The surface covered on the target, bacterial ribonuclease BN, is a patch of strands bordered by helices and loops, with a mix of polar, charged and hydrophobic side chains. The binder is a nanobody. All structures here are predicted, and the binding outcomes are computed from them rather than measured.

Target sequence: MKLNFLGKGSAFYPVFGNTGAYLRSGSELYLLDCGETIFDTLYRKEDLNSITAVYVILTHLHADHVGSLGTLISYYHCLHGIKVHVIHPESTITQLLTLVGIDPEAYIYLEHLPENRAGLKAEPVPVKHAADMKCYGYLLFDDRECVYYSGDASDVPDEIRTRFLTGSVQRIYQDTSTHDSPDPSHCFYGKLEQWVPMEKRMSVYCMHLDSACEELLTEKGFNIVQI

Starting nanobody: EVQLVESGGGLVKPGGSLRLSCAASGFTLSSDIMAWFRQAPGKEREFVSKIIPNGNTGYADSVKGRFTISRDNAKNSLYLQMNSLRAEDTAVYYCARLDQTEDYSELIWGQGTLVTVSS

Numbering runs sequentially along each chain, with no antibody scheme. Each variant is built on the best design so far, called the working design, and compared with it.

## Variant 1: D103N

This mutation removes a negative charge from the binder's CDR3. The starting design cannot be placed reliably on the target, so D103 has no known partners. D103N is predicted to be a worse binder and is dropped. Its placement is also uncertain, leaving no contacts to explain the decline.

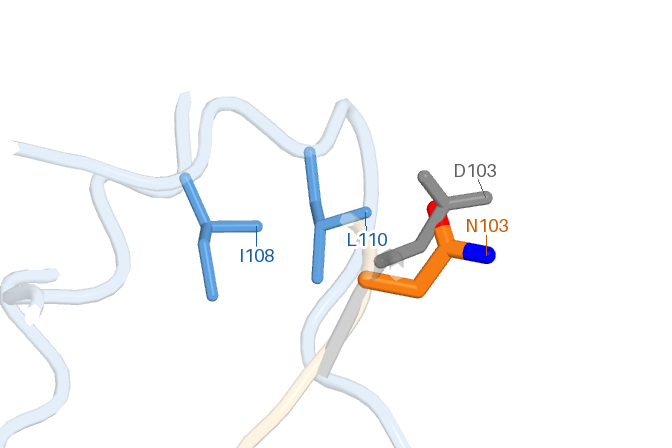
D103N near target I108 and L110, with the old side chain gray, the new one orange and target residues blue. Here and below, any dashes link polar atoms that lie close in one sampled model; a bond that most other predictions lack is treated as absent in the text.

## Variant 2: Y104E and S105P

Two CDR3 residues with undefined contacts change, adding an acid and a backbone-restricting proline. The computed consequence is weakened binding, and neither mutation is kept. No dependable pose emerges, and the two effects cannot be separated.

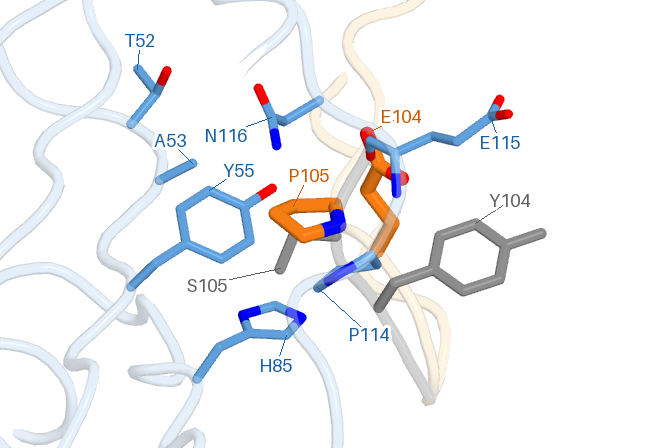
Y104E and S105P, with target residues including Y55, H85 and P114.

## Variant 3: E102L

A hydrophobic leucine replaces a CDR3 glutamate whose partners are unknown. Predicted affinity stays about level with the working design, which remains the starting sequence. The pose is still unresolved, though the result suggests that this charge matters little at this stage.

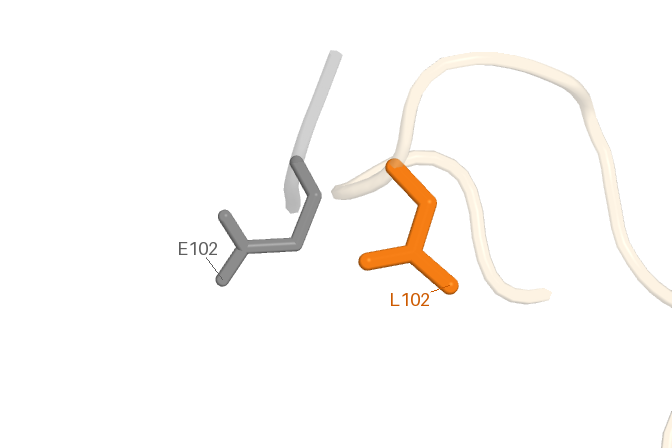
E102L, with no target residue near enough to draw.

## Variant 4: D103I

Binder D103, still without assigned contacts, becomes a branched hydrophobic residue. The result is a worse binder in the prediction, again lacking a reliable pose, so aspartate stays. Both an amide and a hydrocarbon fall short here, hinting that the acid is useful.

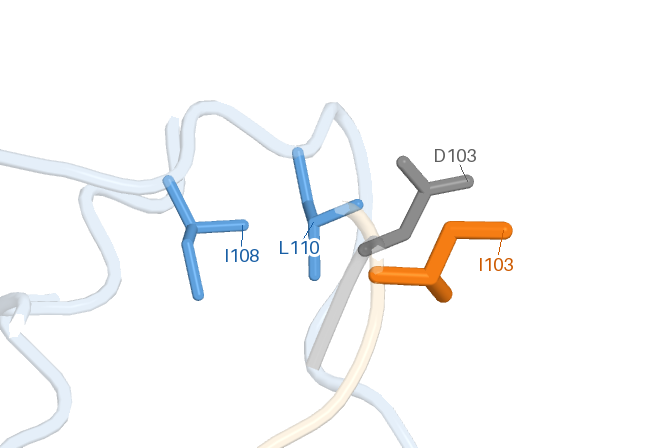
D103I beside target I108 and L110.

## Variant 5: Q100Y and S105P

An aromatic ring and a proline enter CDR3 at positions with no established partners. Modelled binding weakens, and the pair is discarded. The uncertain pose offers no explanation. Proline is shared with variant 2, but has not been tested alone.

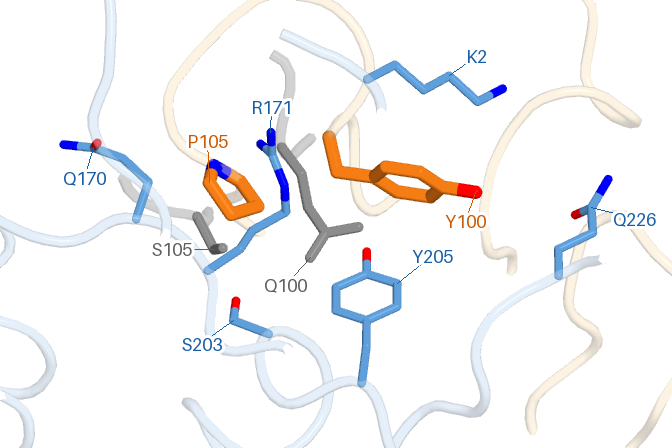
Q100Y and S105P, with the old binder laid onto the new pose near target residues including Q170, R171 and Y205.

## Variant 6: Y104T

The large CDR3 tyrosine, its contacts undefined, becomes a small, branched threonine. Predicted affinity improves over the working design, and Y104T is carried forward.

The nanobody now has a credible pose, with T104 just grazing target H85 and P114. Such light contact suggests that the benefit comes from removing an awkward ring or changing the loop's preferred shape.

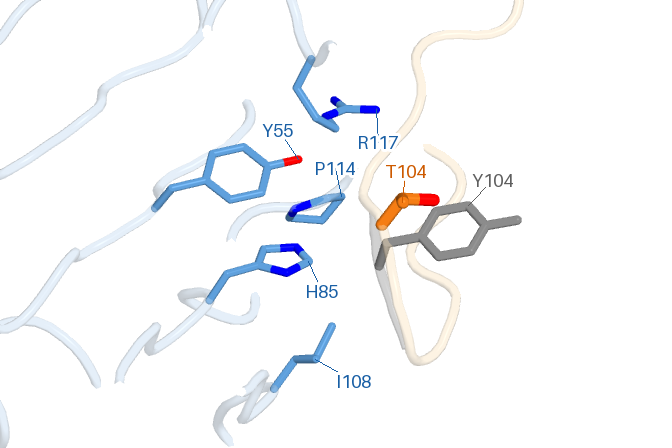
Y104T among target Y55, H85, I108, P114 and R117.

## Variant 7: S105T and L107Y

In CDR3, S105 hydrogen-bonds to target H85 and makes a backbone hydrogen bond to target R117, while L107 only brushes target S27 and T52. Together, S105T and L107Y give a better predicted binder, and both join the working design.

T105 makes a backbone hydrogen bond to target Y55. Y107 hydrogen-bonds to target E28 and T52 and rests against E28 and R117. Elsewhere, binder D103 gains a backbone hydrogen bond to target H85 and contact with L110. In the framework, F47 settles onto target T52 as F37 leaves target S27.

Tyrosine plausibly suits this polar site by offering both a broad ring and a hydroxyl, and threonine favors the extended backbone suited to lying along target strands. Neither mutation can be credited alone.

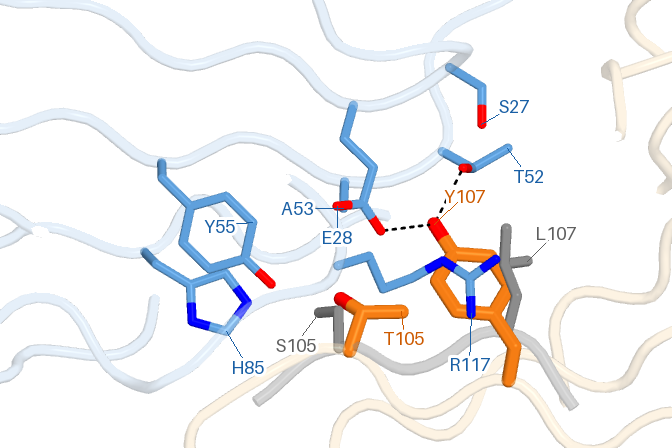
S105T and L107Y, with target residues including E28, T52, Y55 and R117.

## Variant 8: I52Y and Y59A

In CDR2, I52 sits against target H80, and Y59 lightly contacts target D47 and N49. The expected consequence of mutating both is greatly weakened binding, so neither is kept. The variant loses its defined pose. A tyrosine at 52 may crowd target H80, or removing the ring at 59 may deprive CDR2 of support.

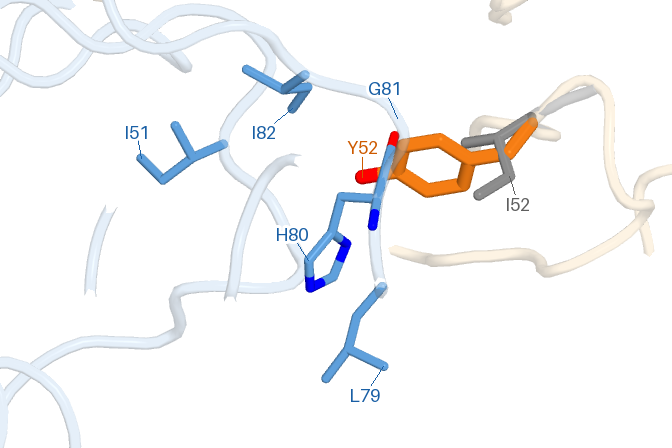
I52Y laid onto the earlier design's pose, near target I51, L79, H80, G81 and I82.

## Variant 9: I52Y and G58T

The same replacement beside target H80 now accompanies a mutation of CDR2 G58, which skims target N49. Computed affinity falls far below the working design, and the pair is rejected. Again there is no trustworthy pose. Suspicion falls on the shared I52Y, although each companion mutation could be harmful too.

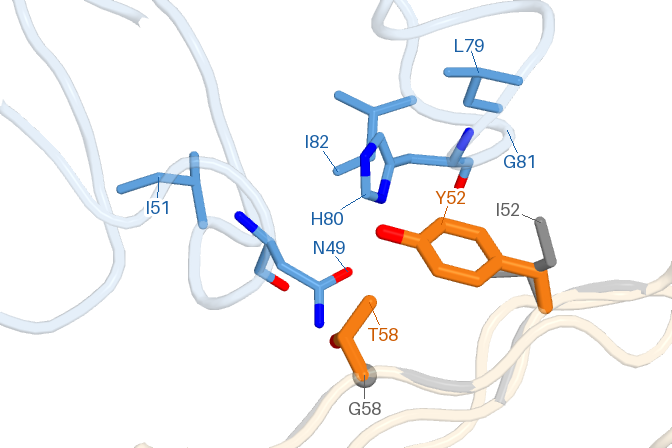
I52Y and G58T laid onto the earlier design's pose, with target residues including N49, L79 and H80.

## Variant 10: N56L

CDR2 N56, in marginal contact with target L79, becomes leucine. N56L is predicted to be a far worse binder and is dropped. Although two leucines might seem natural partners, the complex no longer has a reliable arrangement. The faint original contact does not explain this; asparagine may help maintain the CDR2 turn.

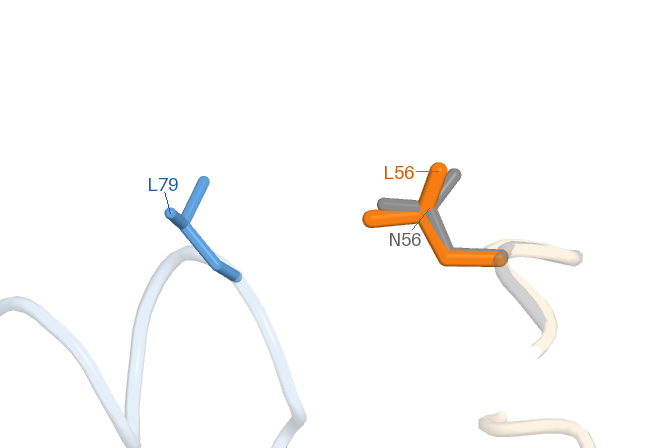
N56L laid onto the earlier design's pose beside target L79.

## Variant 11: T105L and Y107W

Both CDR3 side chains grow. T105 has a backbone hydrogen bond to target Y55, and Y107 engages target E28, T52 and R117. The modelled consequence is much weaker binding, and the working design stands. The new pose is too uncertain to read. Tryptophan lacks tyrosine's hydroxyl, and either larger side chain could disturb the fit.

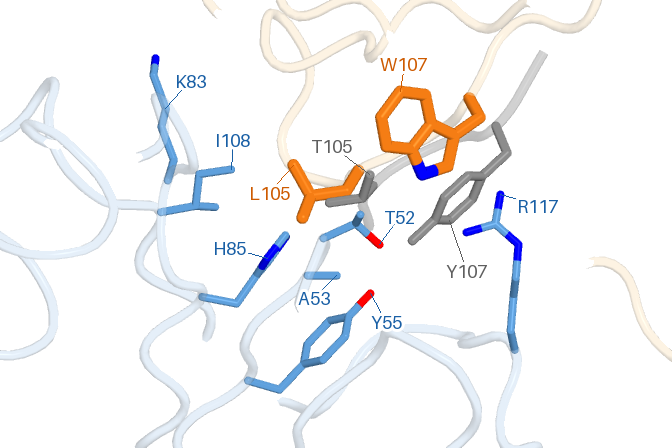
T105L and Y107W, with target residues including T52, Y55, H85 and R117.

## Variant 12: G58Y and E102Q

CDR2 G58 scarcely reaches target N49, and CDR3 E102 makes only glancing contact with target H85 and I108. With both mutations, predicted affinity rises above the working design, and both are carried forward.

Y58 lies against target N49, L79 and H80 and hydrogen-bonds to the L79 backbone. Q102 remains as peripheral as the glutamate was, while binder T104 gains contact with target N116. The tyrosine appears to cover helical surface that glycine left bare. That is a plausible source of the gain, though its effect is not isolated from E102Q.

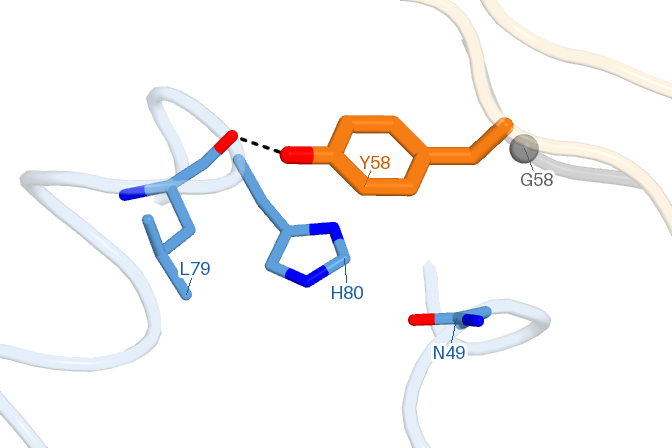
G58Y with target N49, L79 and H80.

## Variant 13: Y107N

Binder Y107 hydrogen-bonds to target E28 and T52 and presses against both, as well as R117. Asparagine is also polar, but shorter. Y107N yields a far worse binder in the prediction, so tyrosine stays.

N107 finds no stable partner, and the interface rearranges. Binder T101 and Q102 gain backbone hydrogen bonds to target H85 and Y55, respectively. However, binder Q100 loses its bonds to the target backbone at G81 and K83, and binder I33 leaves target I82. This single mutation suggests that tyrosine's reach and ring help keep CDR3 aligned.

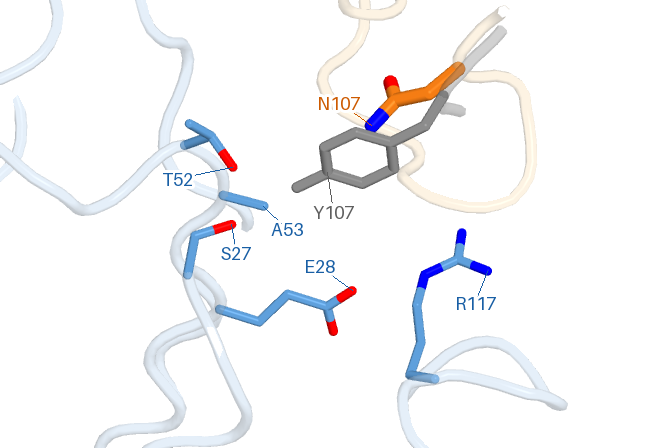
Y107N near target S27, E28, T52, A53 and R117.

## Variant 14: T105L

Binder T105, which contacts target A53 and makes a backbone hydrogen bond to Y55, now changes alone. The predicted consequence is weakened binding, and threonine is retained.

L105 still meets target A53, but its backbone bond moves to H85. Binder D103 loses its own bond to H85 and its contacts with target L110 and P114, while binder Q100 gains packing against target K83. The longer side chain probably shifts the loop along the strands at its neighbor's expense.

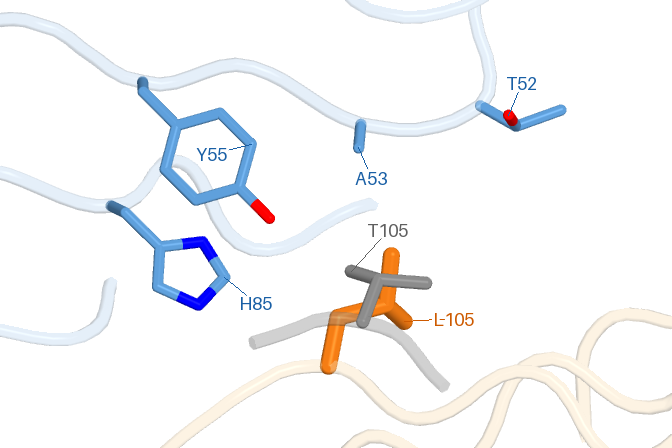
T105L with target T52, A53, Y55 and H85.

## Variant 15: Q102W and Y107E

Binder Q102 sits at the fringe of target H85 and I108, whereas Y107 is held against target E28, T52 and R117. With both replaced, expected affinity drops sharply versus the working design, and neither mutation is adopted. No convincing pose remains. Glutamate removes the ring and may repel target E28, though the bulky tryptophan could also contribute.

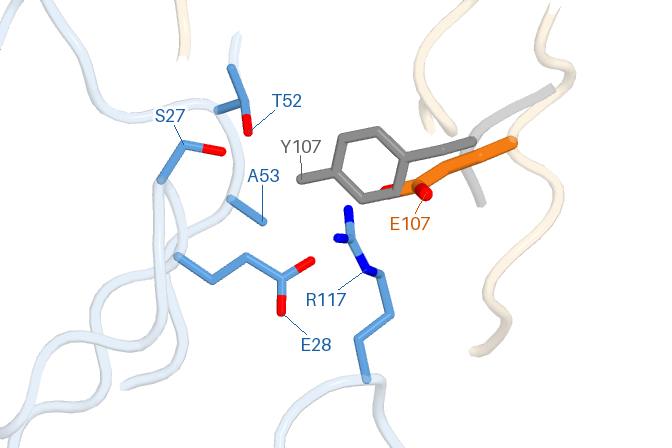
Y107E laid onto the earlier design's pose, with target residues including E28, T52 and R117.

## Variant 16: T104Y and Y107L

Two CDR3 positions revert to their starting residues. T104 by now nestles against target Y55, P114 and N116, and Y107 bonds to target E28 and T52. The reversion is modelled as a far worse binder and is discarded. It has no dependable placement, consistent with the earlier signs that 104 prefers threonine and 107 prefers tyrosine.

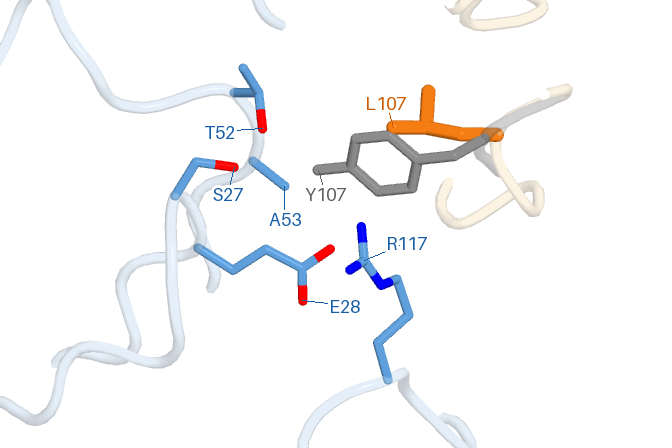
Y107L laid onto the earlier design's pose, near target S27, E28, T52, A53 and R117.

## Variant 17: Y58L and Q100D

Binder Y58 covers target N49, L79 and H80, and binder Q100 hydrogen-bonds to the target backbone at G81 and K83. The computed consequence of the pair is greatly weakened binding, so the working design is unchanged.

L58 keeps only the H80 contact. D100 bonds to the K83 backbone and lies against that residue, but the G81 bond is gone. Binder K50 loses its bond to the target N49 backbone, and T104 leaves target N116. New framework contacts, F47 with target N49 and D61 with target D47, evidently do not compensate. Both shorter side chains give up a hydrogen bond, so either could drive the loss.

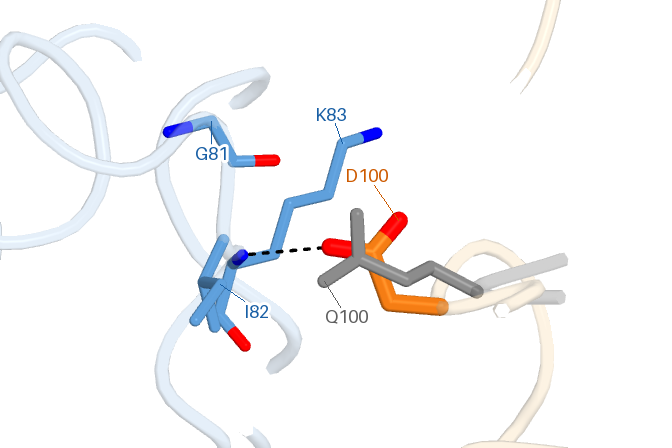
Q100D with target G81, I82 and K83.

## The final design

The best design overall is variant 12, carrying G58Y, E102Q, Y104T, S105T and L107Y. It is predicted to bind far better than the start, with a confidently modelled interface.

Final sequence: EVQLVESGGGLVKPGGSLRLSCAASGFTLSSDIMAWFRQAPGKEREFVSKIIPNGNTYYADSVKGRFTISRDNAKNSLYLQMNSLRAEDTAVYYCARLDQTQDTTEYIWGQGTLVTVSS

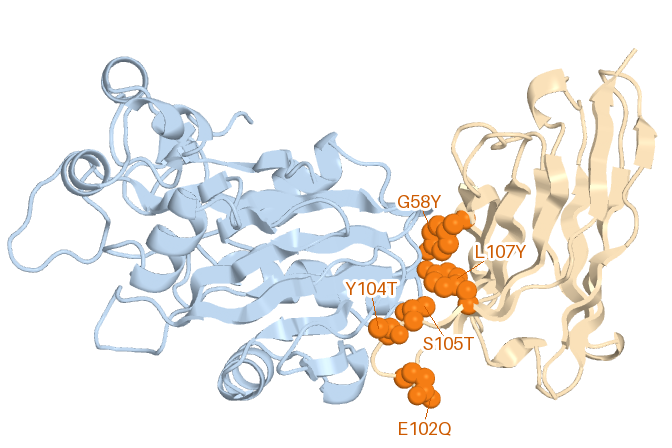
The final complex, with the target pale blue, the binder pale orange and side chains that differ from the start as orange spheres.

## What this target wants

The predictions favor a CDR3 that meets the target's strands through backbone hydrogen bonds, from D103 to target H85 and from T105 to target Y55. Compact threonines suit 104 and 105. Tyrosine at 107 supplies both packing and hydrogen bonds around target E28 and T52, and glutamine at 100 reaches the target backbone at G81 and K83. Position 102 appears peripheral.

On the helical side, the favored binder surrounds target H80 with Y58, I52 and K50, the lysine also bonding to the target backbone at N49 and I51. Binder I33, F47 and L98 add hydrophobic packing, although these three and K50 are untested. So is binder D61, which lies near the like charge of target D47.

The predictions argue most directly against asparagine at 107, tyrosine at 104, leucine at 56 or 105 and, in the starting design, replacing D103. Tyrosine at 52, proline at 105 and shorter side chains at 58 and 100 also look unfavorable, but that evidence comes only from paired mutations.